Swapping side chains on a minibinder for a Deefgea phosphodiesterase

We begin with a helical minibinder of 82 residues, modelled with its third and fourth helices lying against its target, a glycerophosphodiester phosphodiesterase from Deefgea. Every structure and binding effect here was computed, and none was measured.

The target: MHLLAHRGCTWQQPENTLAAFASALALGFTGIETDVRWSLDGEAILYHDRLSPRGQAVAALTRKELSHQAGFIVPSLSEALDAFPDAFWNIELKTPAGLPSILSTLSKVQDKTPILASSFYHPLIQEAANTLSTYLGLLFASRPLSLNTLLEISNASPKIKTLIWNFEILDPSFIDEARRLGFAHFVYGAANEIEHEWCRKLAIDGIITDYPEWVGLGSAPCWQ

The starting binder: MSELEKVAEKIKKISVENGDVDEAFKLVDELLAKHPENREEVLMELIKLVFNMSQFEIEKGIKNYVRLARHFRKLMKEARRR

The two are predicted to dock like this:
């Protein structure tokens, strides 16, 4: 099972920073989940929200301006991949902005860095399938209407083999059917020890978590 | 100041001042050799102390901290195999 640090280890560090990634990997996470956006100055940058802390559109700020407002260095996608090329990277694509350049960056390293490119904006992953040979995943915050949706994905976009579920909508029988169709499963949003144990019992392929302690990487938080 | 805190401070100083990171690796190895029955626990505590970085320490030393993270990851994998 892949253990992915959600935006890095944020116990002591701001999310989506090189320091948060370093901390997570030192603790023994197998990989990192991070969020990619496109800045005004044309960089693929790691930042979750569409608005800066001052309420301005991230897309309307340079990387330096966003870093200044955030109070920490906002990394580029390239910097993060170059720093930890042997980590498993789950790269969440937030919007269509800069997508050709983001896909180009991923394609340059995809043969040596294990990557799962994913999005809630499913058409972005369908487009990524035209250029990438990485793992490709669809994020779900709500249940698909039926298993026929999965068959349509499998037939139309056969490279898309990973489904990434919010814990709240997790259904064991749906996962079992999708697994029989050849899909791998990741889970995000597990919030306590019992929910993490449930993910292990379901034999999911990866967990995206804020909690090293509930995946065996800090049985007491490092600073408790 | 505990032994762990003293070792962590030396490692952070090496990292921030662009010192020889191999010296930091040696300090870790020496510390672990003193605690053969508790290697994982000592590593966990050392990681906590070293990666509790200020923004100044990050700005000055991030390249060295990245190398340290890779080394700690290797050592932690080794400690957990026992």

At the centre of the site, binder residues I47, F51, I58, I62, A69 and F72 covered an alanine-rich helical stretch of the target, from L18 to L27. On one side, binder K48, F51, N52 and M53 made hydrogen bonds with the target loop carrying Q12 and Q13. Along the fourth helix, binder R70, R73 and R80 bonded to the target's backbone. In each round, a script made a few swaps in the best design so far, which I'll call the template.

Round one brought I58Y and E59D. Binder I58 had rested on target A19, while E59 only grazed target I73. This form of the binder was predicted to grip the target far less tightly, and the template stayed. The tyrosine kept the A19 contact and bonded to target L18's backbone, but binder M53 and R73 lost hydrogen bonds to target Q13 and F29. Perhaps the bulky ring disturbed the fit, though its effect couldn't be separated from the aspartate's.

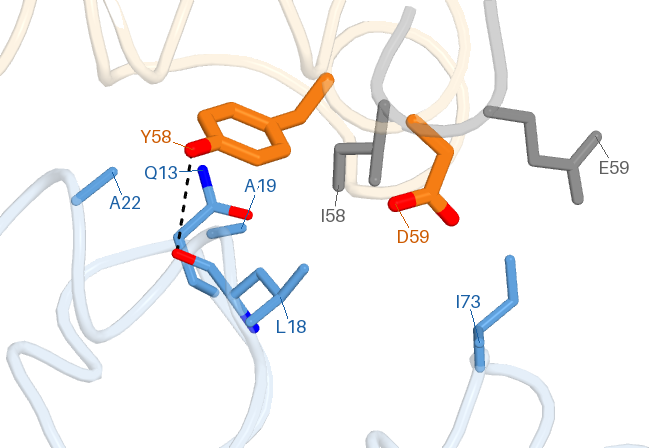
I58Y and E59D near target L18, A19 and I73, with old side chains gray, new ones orange and target residues blue. Each close-up shows one of several predicted models, with close polar atoms joined by dashes; the discussion ignores those that don't recur across predictions.

Round two paired M53Y with R73M. Binder M53 had touched target Q13 and A19, and R73 had lain against target L25 while bonding to the backbone of F29 and T30. Predicted binding deteriorated sharply. No reliable bound arrangement emerged, so we have only chemistry to go on: methionine cannot replace arginine's side-chain hydrogen bonds, and tyrosine may have crowded the binder's loop.

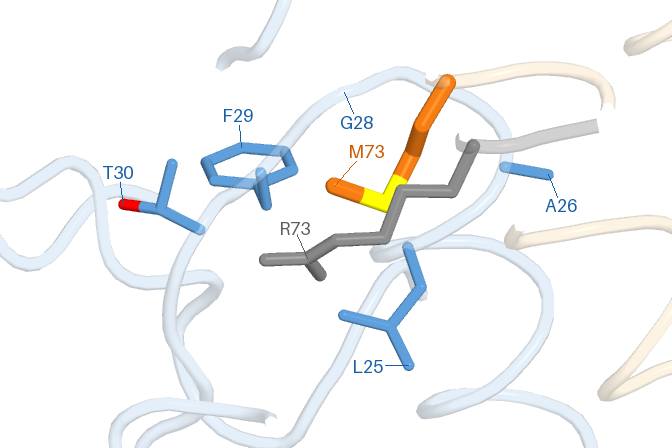
R73M beside target L25, F29 and T30.

Round three tried F51Y and N52L. Binder F51 had covered target A22, S23 and A26, and N52 had hydrogen-bonded to target Q12. In this variant, modelled recognition of the target was much poorer. Again the binder couldn't be placed with confidence. Burying a hydroxyl against alanines may have been costly, and leucine had no polar side chain to offer the target's glutamine.

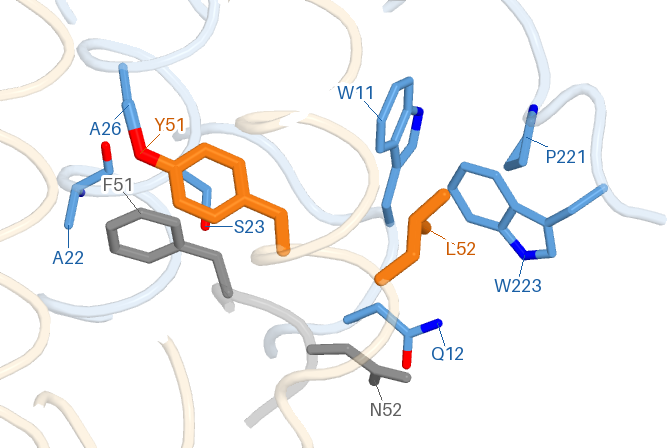
F51Y and N52L with target Q12, A22, S23 and A26.

In round four the swaps were E59R and F72I. Binder E59 had brushed target I73, and the binder's F72 had sat on target A26. Against the target, these made for a far worse predicted binder. The arginine formed a salt bridge with target E79 but came close to the like charge of target R63, and the isoleucine found no lasting contact. The binder shifted, and its I47 left target L27. Charge repulsion, the missing ring, or both could have been responsible.

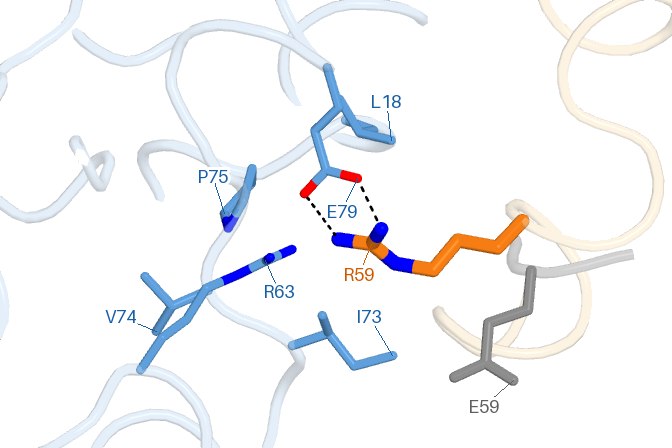
E59R near target L18, R63, I73 and E79, with the old binder laid onto the new pose.

Round five combined N52Y and Q55I. Binder N52 had bonded to target Q12, and Q55 had leaned on the target's F72. This form was expected to hold the target much less tightly. Its position was too uncertain to read contacts from. Like round three, it put a bulkier, greasier residue at binder position 52, hinting that the facing target loop accepted these poorly.

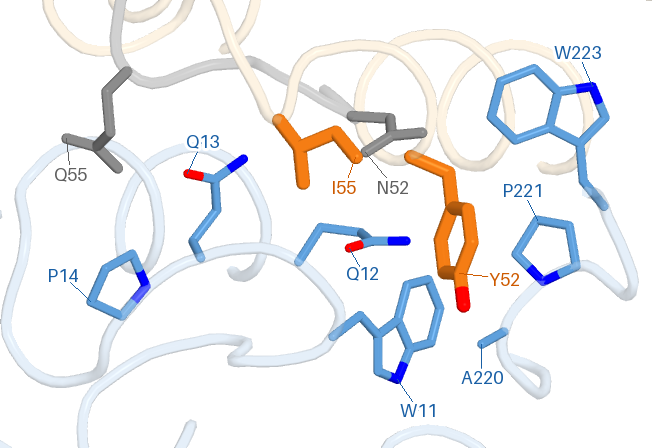
N52Y and Q55I beside target W11, Q12, Q13 and P14.

Round six introduced F51Q and R70K. Binder F51 had lain across the target helix, and R70 had bonded to target A83's backbone. Computed binding after these swaps deteriorated. The glutamine went to target W223, the lysine only skimmed target L25, and the binder moved, pulling its I47 off target A26 and L27. A polar amide was probably a poor substitute for a ring on that largely nonpolar patch.

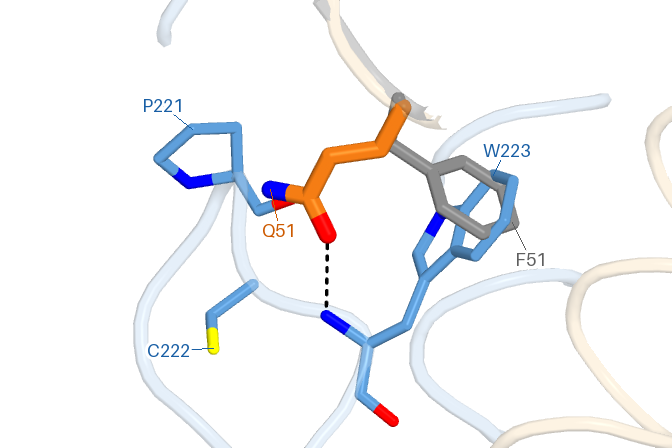
F51Q with target P221, C222 and W223, the old binder superimposed on the new pose.

Round seven made the swaps M44L, I47T and R73W. Binder M44 had touched target L217 and G218, I47 had covered target A26 and L27, and R73 had engaged target L25, F29 and T30. Predicted recognition was poorer. The leucine made only faint contact, the threonine kept the old partners, and the tryptophan reached target D86 and A87, retaining the bond to F29 but not T30. Binder F51 lost its hold on target Q13 and A22, so the new packing may have come at the centre's expense.

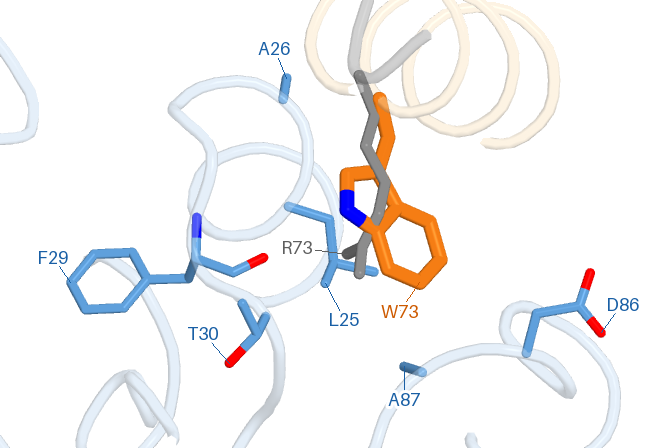
R73W among target L25, F29, T30, D86 and A87.

Round eight, still on the starting design, brought D22E, N52S and R73Q. Binder D22 had no lasting target contact, N52 had bonded to target Q12, and R73 to target F29 and T30. Together these made for a far better binder in the prediction, and it became the template. Binder E22 stayed off the interface, S52 just brushed target Q12 and Q13, and Q73 kept target L25 and the F29 bond. Meanwhile binder Q55 settled against target P14 and T17 and bonded to the backbone of target I73. The small serine may have let that region seat more closely, but no swap could be credited alone.

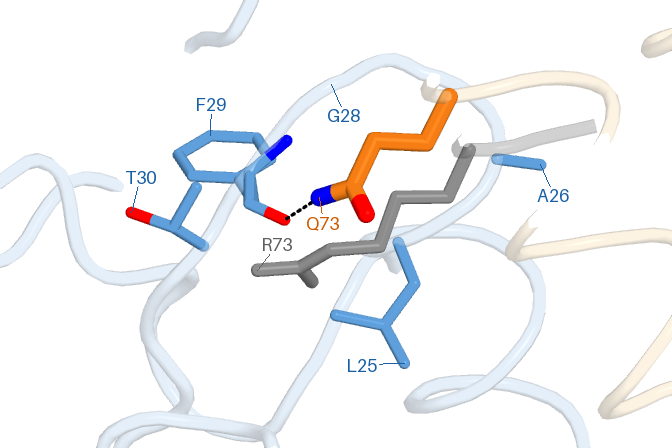
R73Q beside target L25, F29 and T30.

Round nine tried K48R and V66A. In this template, binder K48 had touched target C222 and made a backbone hydrogen bond with Q12, while V66 had met target A83 and F84. This form was predicted to grip more tightly, and both swaps joined the template. The arginine kept the bond and lay against target W223, and the alanine retained only F84. Arginine's flat, charged tip often pairs well with tryptophan, which might explain the gain, though the smaller alanine could also have helped.

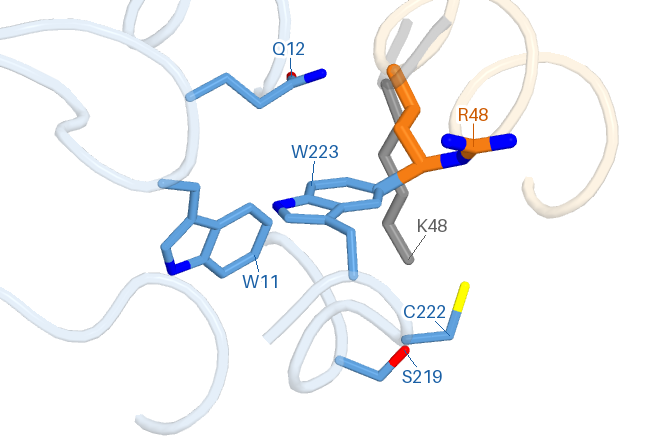
K48R with target Q12, C222 and W223.

Round ten paired Q55E with F56A. Binder Q55 had contacted target P14, T17 and I73, and F56 had hardly reached that same isoleucine. Modelled binding remained comparable, and the template was kept. The glutamate preserved those contacts and added target Q13, A19 and F72, while the alanine had no steady partner. The extra contacts brought no evident benefit.

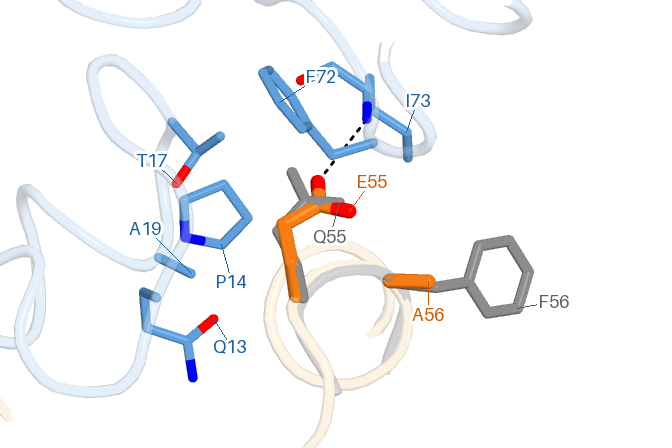
Q55E and F56A near target Q13, P14, T17 and I73.

Round eleven brought F51T and M76V. Binder F51 had spanned target A22, S23 and A26, and M76 had grazed target A26 and L27. Recognition of the target was computed to be far poorer. The threonine kept S23 but lost both alanines, and the valine met target G28. Binder R48 and R80 also lost bonds to target Q12 and L27. Threonine was probably too small to cover the ring's patch.

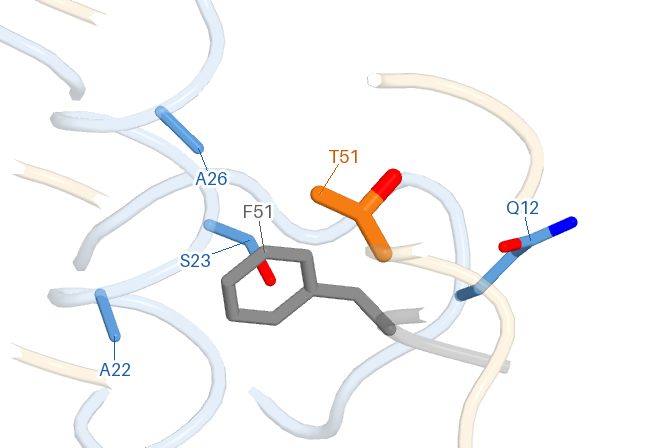
F51T facing target A22, S23 and A26.

Round twelve combined A69L and R80H. Binder A69 had nestled against target A22 and A26, and R80 had bonded to the backbone of target L27 and L217. The pair made for a much worse predicted binder. There was no trustworthy pose to inspect, but leucine may have wedged apart helices that alanine allowed to lie close.

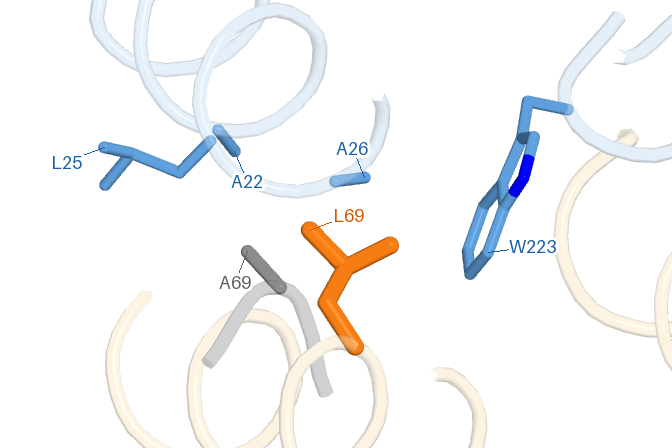
A69L beside target A22, L25 and A26.

Round thirteen made the swaps L4V, F56A and R82Q. Binder L4 and R82 had no steady target partners, and F56 had skimmed target I73. This form was predicted to grip about as tightly, leaving the template in place. The contacts were essentially unchanged, suggesting that these side chains contributed little to the interface.

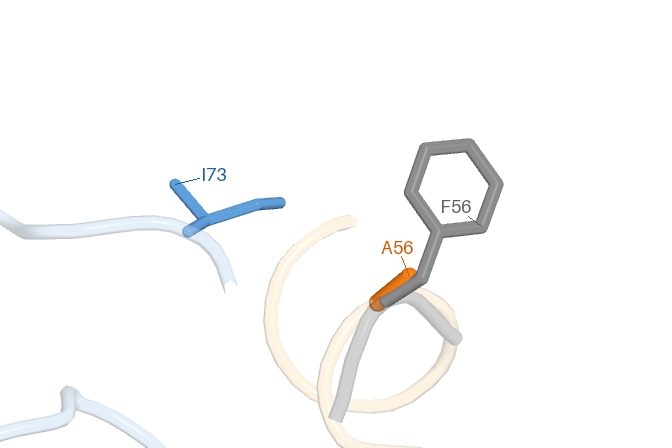
F56A next to target I73.

Round fourteen tried Q55S and M76K. Binder Q55 had engaged target P14, T17 and I73, while M76 had lightly touched target A26 and L27. Expected binding remained comparable, and the template stood. The serine kept P14 and made a backbone bond with target Q13. The lysine met target L27 and bonded to L217's backbone, as binder R80 lost its bonds to both. Gains and losses may have cancelled.

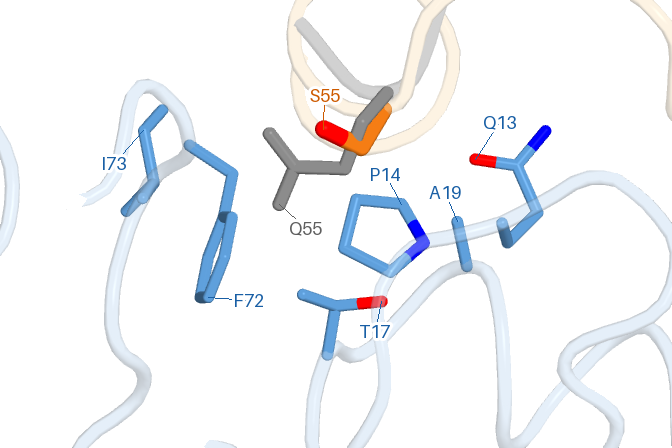
Q55S near target Q13, P14, T17 and I73.

Round fifteen paired R70K with R80N. Binder R70 had by now only brushed target D86, while R80 had bonded to target L27 and L217. Predicted recognition was intact, at about the level of the template, which was retained. The lysine formed a salt bridge with D86, and the asparagine scarcely reached target G216 and L217. This tolerance pointed toward F51Q in round six and A69L in round twelve as the likelier culprits, without proving either.

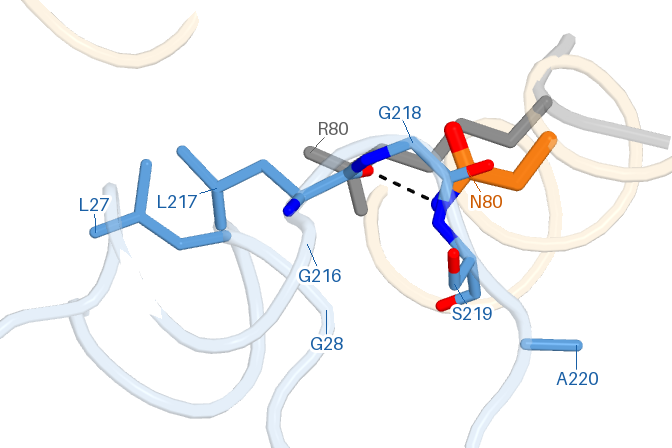
R80N with target L27, G216 and L217.

The best design overall was therefore the template from round nine, carrying D22E, K48R, N52S, V66A and R73Q. It was predicted to bind far better than the starting design, with a confidently modelled interface.

Its sequence: MSELEKVAEKIKKISVENGDVEEAFKLVDELLAKHPENREEVLMELIRLVFSMSQFEIEKGIKNYARLARHFQKLMKEARRR

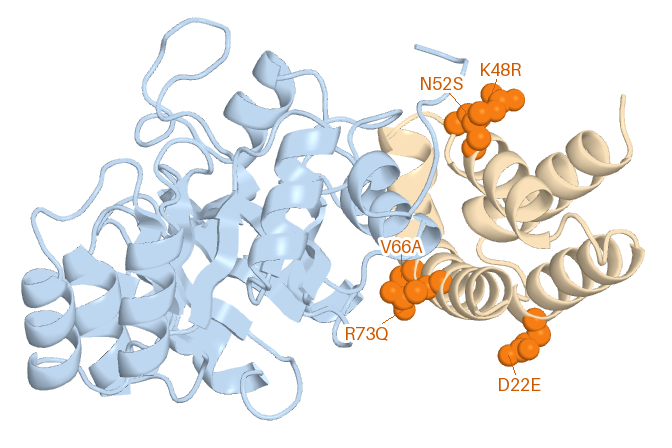
The final complex, with the target pale blue, the binder pale orange and the side chains changed by D22E, K48R, N52S, V66A and R73Q as orange spheres.

So what did this target want? Swaps always came in groups, so these lessons are inferences. The predictions favored a close, nonpolar cover for the target helix: phenylalanines at binder positions 51 and 72, a small alanine at 69, and isoleucines at 47, 58 and 62, though the last was never varied. Around that core, they favored binder arginine 48 against target W223, small side chains at binder 52 and 66, and binder glutamine 73 bonding to target F29's backbone. Binder position 55 accepted several polar residues, and 56, 70, 76 and 80 allowed some change. The things to avoid, by these predictions, were replacing either central phenylalanine, adding bulk at binder 52, 58 or 69, and putting a large hydrophobic residue at binder 73.